Side-chain changes in a minibinder for ubiquitin C-terminal hydrolase 13

The target is ubiquitin C-terminal hydrolase 13 from Arachis.

Target sequence: MENQEKIGETFETFKWTIKDFYKLKSKKIYSQNFYIGGHSWRILMYPKGNRVDYLSIYLDAGTLADVETRFSKFKLVLINQVNDKLTQIKETQHTFNARESDWGFTSFIPLADLYIYNKGFIVNDTCIIEARISISHPELEKKVDEAAPPVSVQVPAKPIEHADNPIPMDMSAIPIDELVDFRGLGKIEKAFVPLLDEVYAKHPSVIGC

Starting binder: MSSERRVREALERLKRLARNPDANPDTYRRAFAYLLEALLEDRSGDRELYREAREFLRRSFPEYARIIDEVFEAALRRR

Structure prediction before any mutation:
Amino acid sequence: MENQEKIGETFETFKWTIKDFYKLKSKKIYSQNFYIGGHSWRILMYPKGNRVDYLSIYLDAGTLADVETRFSKFKLVLINQVNDKLTQIKETQHTFNARESDWGFTSFIPLADLYIYNKGFIVNDTCIIEARISISHPELEKKVDEAAPPVSVQVPAKPIEHADNPIPMDMSAIPIDELVDFRGLGKIEKAFVPLLDEVYAKHPSVIGC
Amino acid sequence: MSSERRVREALERLKRLARNPDANPDTYRRAFAYLLEALLEDRSGDRELYREAREFLRRSFPEYARIIDEVFEAALRRR
Repeated sequence: MENQEKIGETFETFKWTIKDFYKLKSKKIYSQNFYIGGHSWRILMYPKGNRVDYLSIYLDAGTLADVETRFSKFKLVLINQVNDKLTQIKETQHTFNARESDWGFTSFIPLADLYIYNKGFIVNDTCIIEARISISHPELEKKVDEAAPPVSVQVPAKPIEHADNPIPMDMSAIPIDELVDFRGLGKIEKAFVPLLDEVYAKHPSVIGC
Repeated sequence: MSSERRVREALERLKRLARNPDANPDTYRRAFAYLLEALLEDRSGDRELYREAREFLRRSFPEYARIIDEVFEAALRRR
């Protein structure tokens, strides 16, 4: 007999509706900030992958003080707008801190599966991502979203209407335009340059000046 | 903390992050740069630790091999 109830775990959800999805040119984008469990969060997403041929999605805790930590158990969700049974849900947990302020899934789904128009993840040029964050603390009887961005009214769901083939993307390639020459030692990611510049500035003998 | 211990801890953090597919690559980049700095500041020159670290870095960051090699050459020159 008995019922084994789940430990009183409840998830609160933020829904991120991303319009004009095929037109995104930025390497990464952030959602608006949202509040769950007494903390501010946002979703970080790389529409063309973070150095992988996959959609990359992370939960971001923002700027944390050096001594501040924040544990969270959470799900990131890519909604299948045609068949909910195909909705992709991945769960993880992390103790967020100043050095590890975002966490999630670099390889959420293949870009080929995301961008093929009849797979149900992009409908009417719109993609829907959710963050579902565990709140196990009873003090949060309900949260008034007083600093919330305007509540977005969902555009009506439409059938897949793309006339021809999906917009192709080179699913096998990492974008080369992120790479820059570093001191004649090869091409590295532009984002890595400030970190490596600091190392070399502290140790100029490395470069053989 | 000793400079050798700092290298060991930096390497173990980077290995932990590498084993966790849920880490953001930016977190890897920061941990990688920290390990390079720790190596350049290490006074011990522990050859086994350096071989382990170099093998790991070259396998994990093959596109950075020339930077990795330059850092290890500099770290070994101070010996």

All structures and outcomes here are computed rather than measured, with each binding change reflecting how a structure prediction model rates the interface.

The first mutant combines A23E and L36A. In the starting binder, our initial reference, loop residue A23 rests against target W103, while L36 in helix 2 grazes target L196 and V199. The mutant is far less likely to bind, by the model, which cannot place it with confidence. A charge crowded against tryptophan or the loss of hydrophobic bulk could each be responsible.

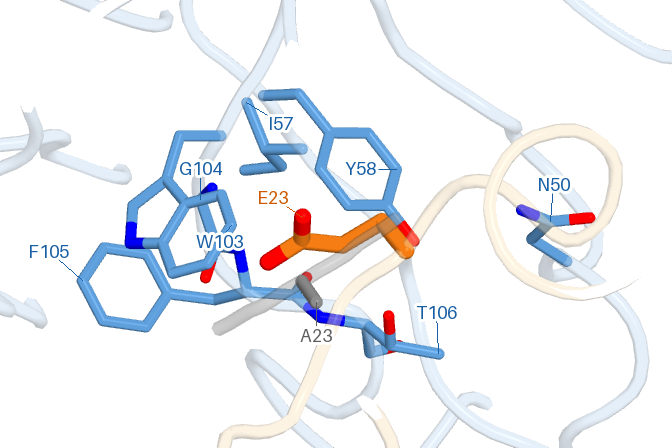
A23E near target W103, F105 and T106, with the old side chain gray, the new one orange and target residues blue. Here and below, any dashes link polar atoms that lie close in one sampled model; the discussion ignores those that don't recur across predictions.

T27A and E63Q alter a helix 2 residue that brushes target R99, E100 and D102, and a loop residue at the edge of target K187. The pair is predicted to impair binding severely. Neither new residue keeps a steady contact, the binder shifts, and its N20 and D22 leave target W103. Such light original contacts do little to explain the loss.

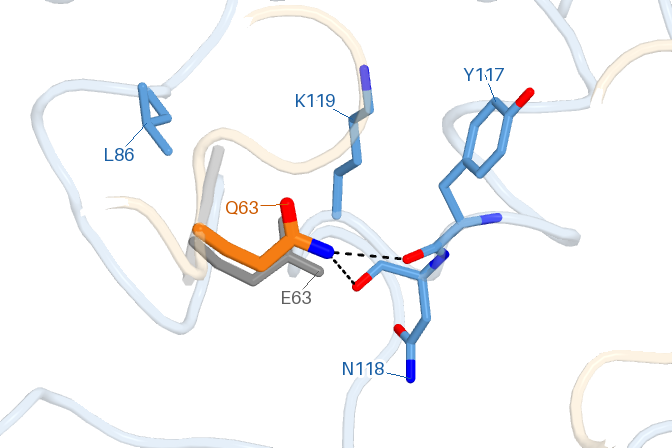
E63Q, with the designs superimposed, and target Y117, N118 and K119.

N24T comes with F32Y. Binder loop residue N24 hydrogen-bonds to target N50 and D102 and lies against Y58; F32, in helix 2, meets target F192. This is a much poorer predicted binder, with no reliable placement. Threonine may not reach asparagine's partners, or tyrosine's hydroxyl may suit a nonpolar patch badly.

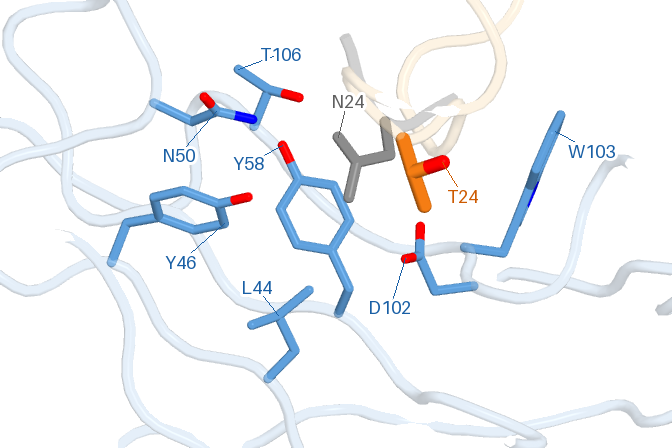
N24T among target N50, Y58 and D102, with the designs superimposed.

Y64E changes a loop residue that lies against target I188 and F192 and hydrogen-bonds to the backbone of E189. The mutant is predicted to bind far better and becomes the reference. Glutamate keeps those contacts, while binder R29, F61 and I67 gain contacts with target A191, F192 and I188, respectively. Removing the bulky ring plausibly lets the neighbouring surfaces settle together.

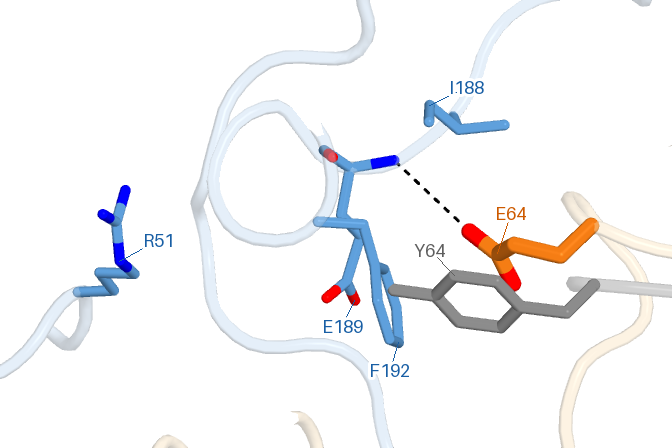
Y64E beside target I188, E189 and F192.

P25L and E70N act at separate sites. Binder P25, starting helix 2, touches target T106; E70, in helix 4, contacts target L185, Y200 and V206, with a hydrogen bond to Y200. Together they are predicted to improve binding, and both are carried forward. L25 lies along target R51, and N70 keeps the Y200 bond and adds one to the V206 backbone. Binder D22 gives up its contacts with target T92, W103 and G104, while A18 and P21 form backbone hydrogen bonds with target M171 and T106. Either this rearrangement or a neutral amide in hydrophobic surroundings might account for the gain.

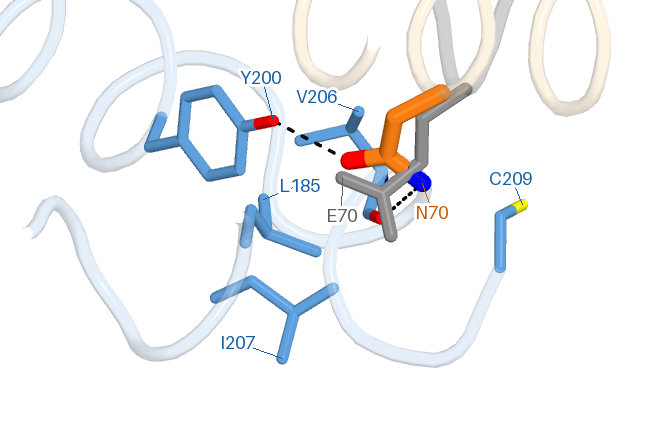
E70N with target L185, Y200 and V206.

E4R reverses a helix 1 charge that has no steady target contact, and E63L replaces a side chain now resting on target I176 and L179. The model finds this mutant much less likely to bind. R4 stays clear of the target, and L63 only skims target L179, K187 and I188. Hydrophobic neighbours apparently do not guarantee that leucine fits, although the charge reversal may also matter.

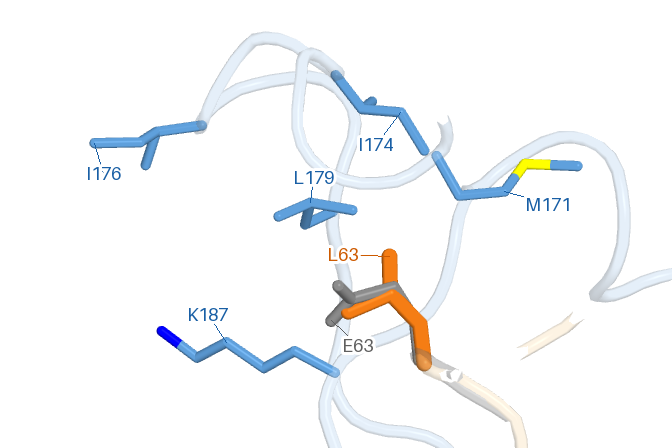
E63L near target I176, L179 and K187.

F32W enlarges the binder ring that meets target F192. It is predicted to bind worse. Tryptophan also reaches target L196, and binder A33 and E37 pick up target L195 and V199, but E63 loses target I176 and N70 no longer nestles against V206. The larger ring may wedge the surfaces apart elsewhere.

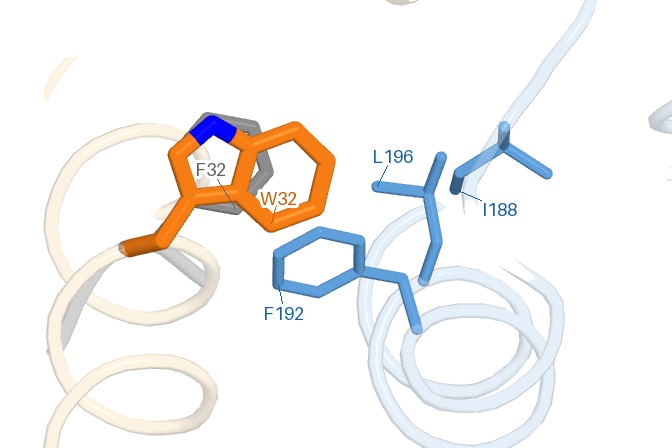
F32W with target I188, F192 and L196.

R13T is paired with I67V. Binder R13, in helix 1, forms a salt bridge with target E100 but sits near the like-charged R99; I67, in helix 4, contacts target F182, L185, L196 and Y200. The result is a better predicted binder and the new reference. T13 still touches E100, and V67 retains isoleucine's partners. Binder D26 gains a salt bridge with target K27, and T27 a hydrogen bond to target D102. Relief of repulsion from R99 is a plausible cause, as is an easier fit for valine.

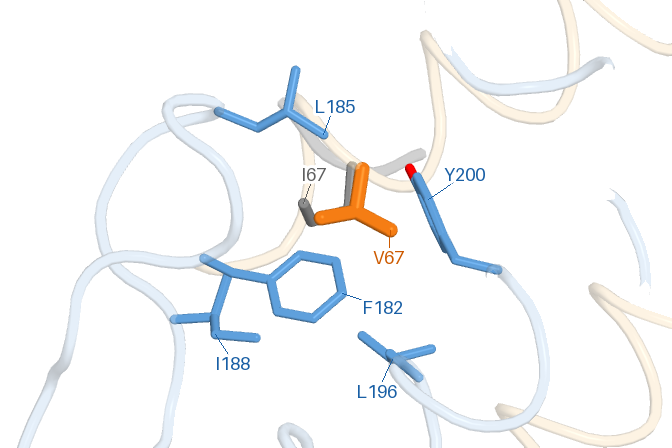
I67V among target F182, L185, L196 and Y200.

N20D and R66L change a loop residue lying on target W103 and a helix 4 residue lying on target L185. Predicted binding is far worse. The binder moves, D20 pairs with target K48, L66 hardly reaches L185, and binder R16 loses its salt bridge to target E100. The added acid may be ill suited to the region around target E100 and D102, though its effect is not isolated.

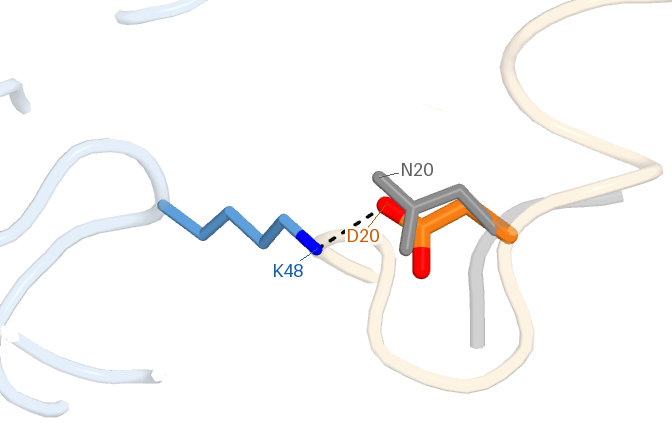
N20D and target K48, with the designs superimposed.

E73D shortens a helix 4 residue that only grazes target C209. Predicted binding is essentially unchanged, and the reference stays. Aspartate makes no steady contact, suggesting that this peripheral touch contributes little.

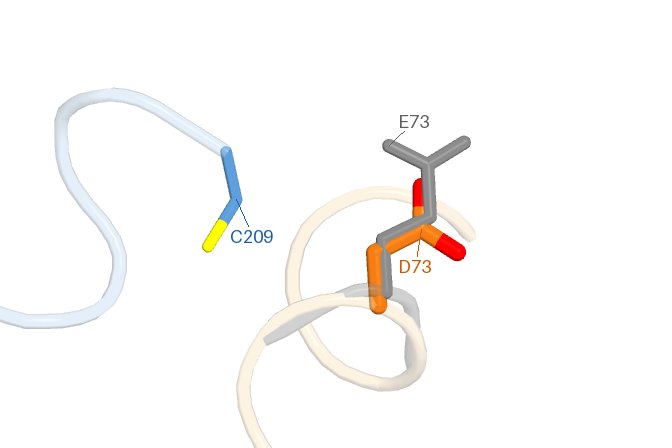
E73D near target C209.

D22N accompanies L36H. Binder D22 lies against target F105 and hydrogen-bonds to the backbone of T106 and S107, while L36 lightly touches target L196. The mutant is predicted to bind much worse. N22 moves over to target W103 and G104, and binder A18 and P21 lose their hold on target M169 to M171. H36 gains a hydrogen bond to target Y200, but this may not repay the disturbed loop or the burial of a polar ring.

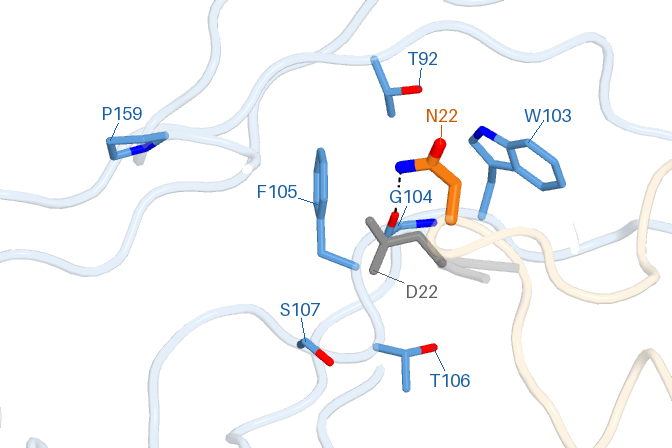
D22N beside target W103, G104, F105, T106 and S107.

L40N changes a helix 2 leucine seated against target H203 and V206. By the model, this alone makes binding far less likely, and no dependable pose emerges. The leucine probably supplies a hydrophobic anchor that a similarly sized amide cannot.

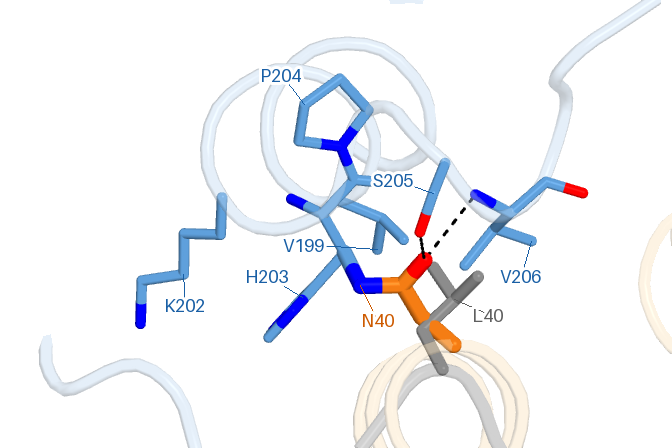
L40N near target H203 and V206.

N24M replaces the binder amide that now hydrogen-bonds to target Y46 and D102 and rests against Y58. The change is predicted to impair binding greatly. The binder relocates, leaving M24 against target K48, L111 and Y115. Methionine cannot reproduce the amide's hydrogen bonds, which likely fix the loop in place; the earlier threonine result fits a need for precise geometry.

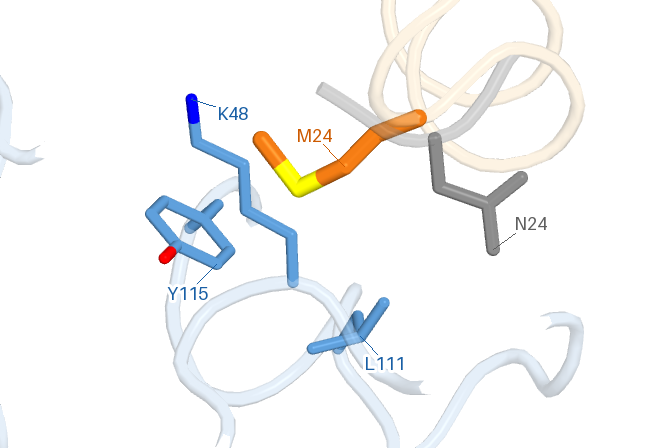
N24M and target K48, L111 and Y115, with the designs superimposed.

D26N and Y34W both fall in helix 2. Binder D26 has a salt bridge to target K27 and hydrogen bonds to Y46 and N50, and Y34 leans on target R99. This mutant is a far poorer predicted binder. N26 turns to target D53, and W34 to target I116 and Y117. Losing the charge may loosen the polar network, though the larger ring could also disrupt it.

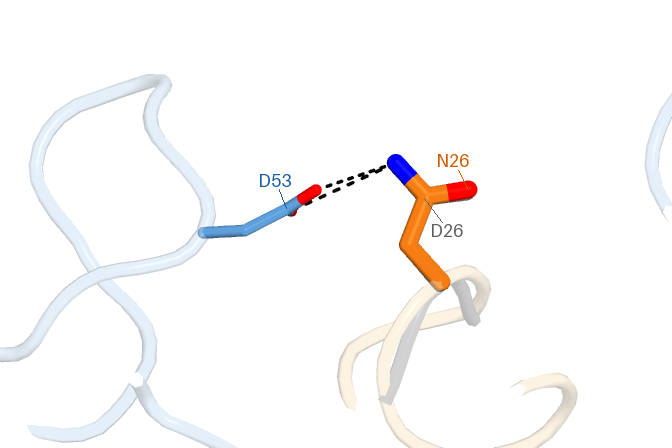
D26N and target D53, with the designs superimposed.

R19E and D26K reverse two binder charges: R19 in helix 1, which skims target M169 and D170, and D26, the partner of target K27. Binding is predicted to be much worse. The binder shifts, E19 has no steady partner, and K26 pairs with target D53. Both replacements of D26 are consistent with a need for an acid facing K27, but neither is tested alone.

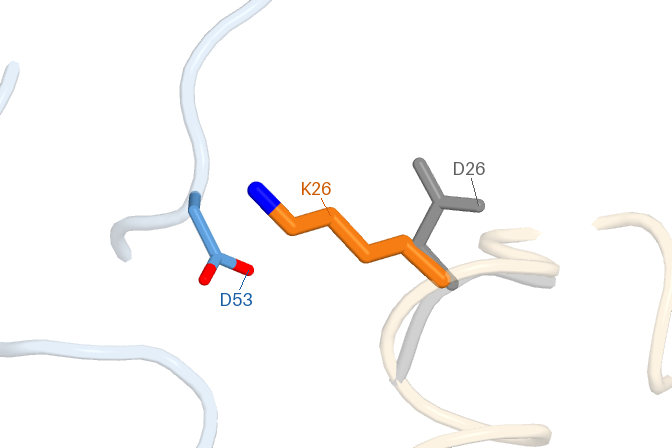
D26K and target D53, with the designs superimposed.

P21G is combined with F32W. Binder loop residue P21 lies across target P168, M169 and D170, and F32 now contacts target F192 and L196. The mutant is less likely to bind, by the model. G21 trades proline's contacts for a backbone hydrogen bond to M169. W32 keeps its partners, but the salt bridges from binder D26 and R29 to target K27 and E189 disappear. Since F32W was unfavorable alone in an earlier reference, glycine's share is uncertain.

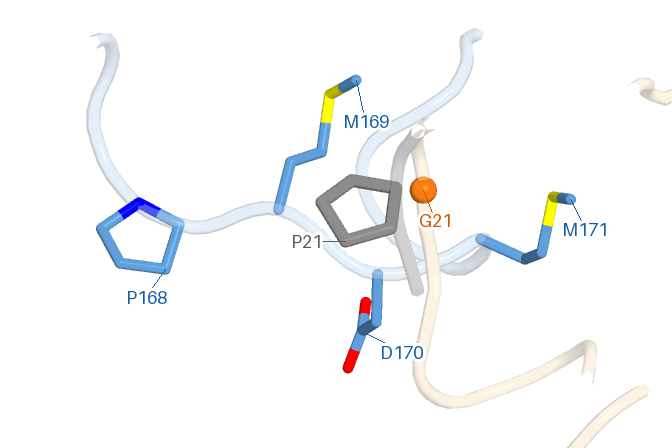
P21G beside target P168, M169 and D170.

P21M and L25H replace that same proline and the binder leucine lying against target R51 and I174. The pair is predicted to impair binding heavily. In a shifted pose, M21 meets target K48 and Y115, H25 bonds to the K48 backbone, and binder A18 loses target M171. The loop may depend on proline's rigidity, leucine's nonpolar surface, or both.

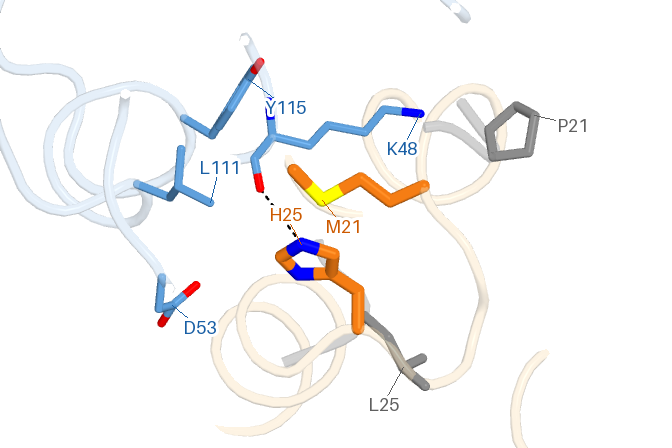
P21M and L25H with target K48, D53, L111 and Y115, with the designs superimposed.

The best design carries R13T, P25L, Y64E, I67V and E70N. It is predicted to bind far better than the start, with a confidently modelled interface.

Final binder: MSSERRVREALETLKRLARNPDANLDTYRRAFAYLLEALLEDRSGDRELYREAREFLRRSFPEEARVIDNVFEAALRRR

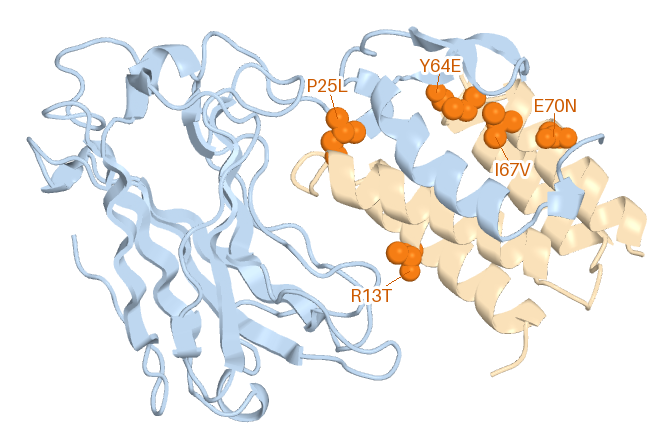
The final complex, with the target pale blue, the binder pale orange and side chains that differ from the start as orange spheres.

The predictions favor a binder that serves both a polar site and a hydrophobic surface. At the polar site, they favor asparagine at binder position 24 for target Y46 and D102. Less certainly, since the evidence comes from paired changes, they favor aspartate at 26 facing target K27, and keeping binder N20, P21, D22 and A23 along target W103 to S107 and P168 to D170.

On the hydrophobic side, they favor leucine at binder position 40 against target H203 and V206, phenylalanine over tryptophan at 32 against target F192, and glutamate over tyrosine at 64 beside target I188. Binder T13, L25, V67 and N70 are supported as members of their pairs, while position 73 tolerates a shorter acid. The changes to avoid, by the model, are those that remove the hydrogen bonds at 24, make 40 polar or add bulk at 32, even when they bring new contacts.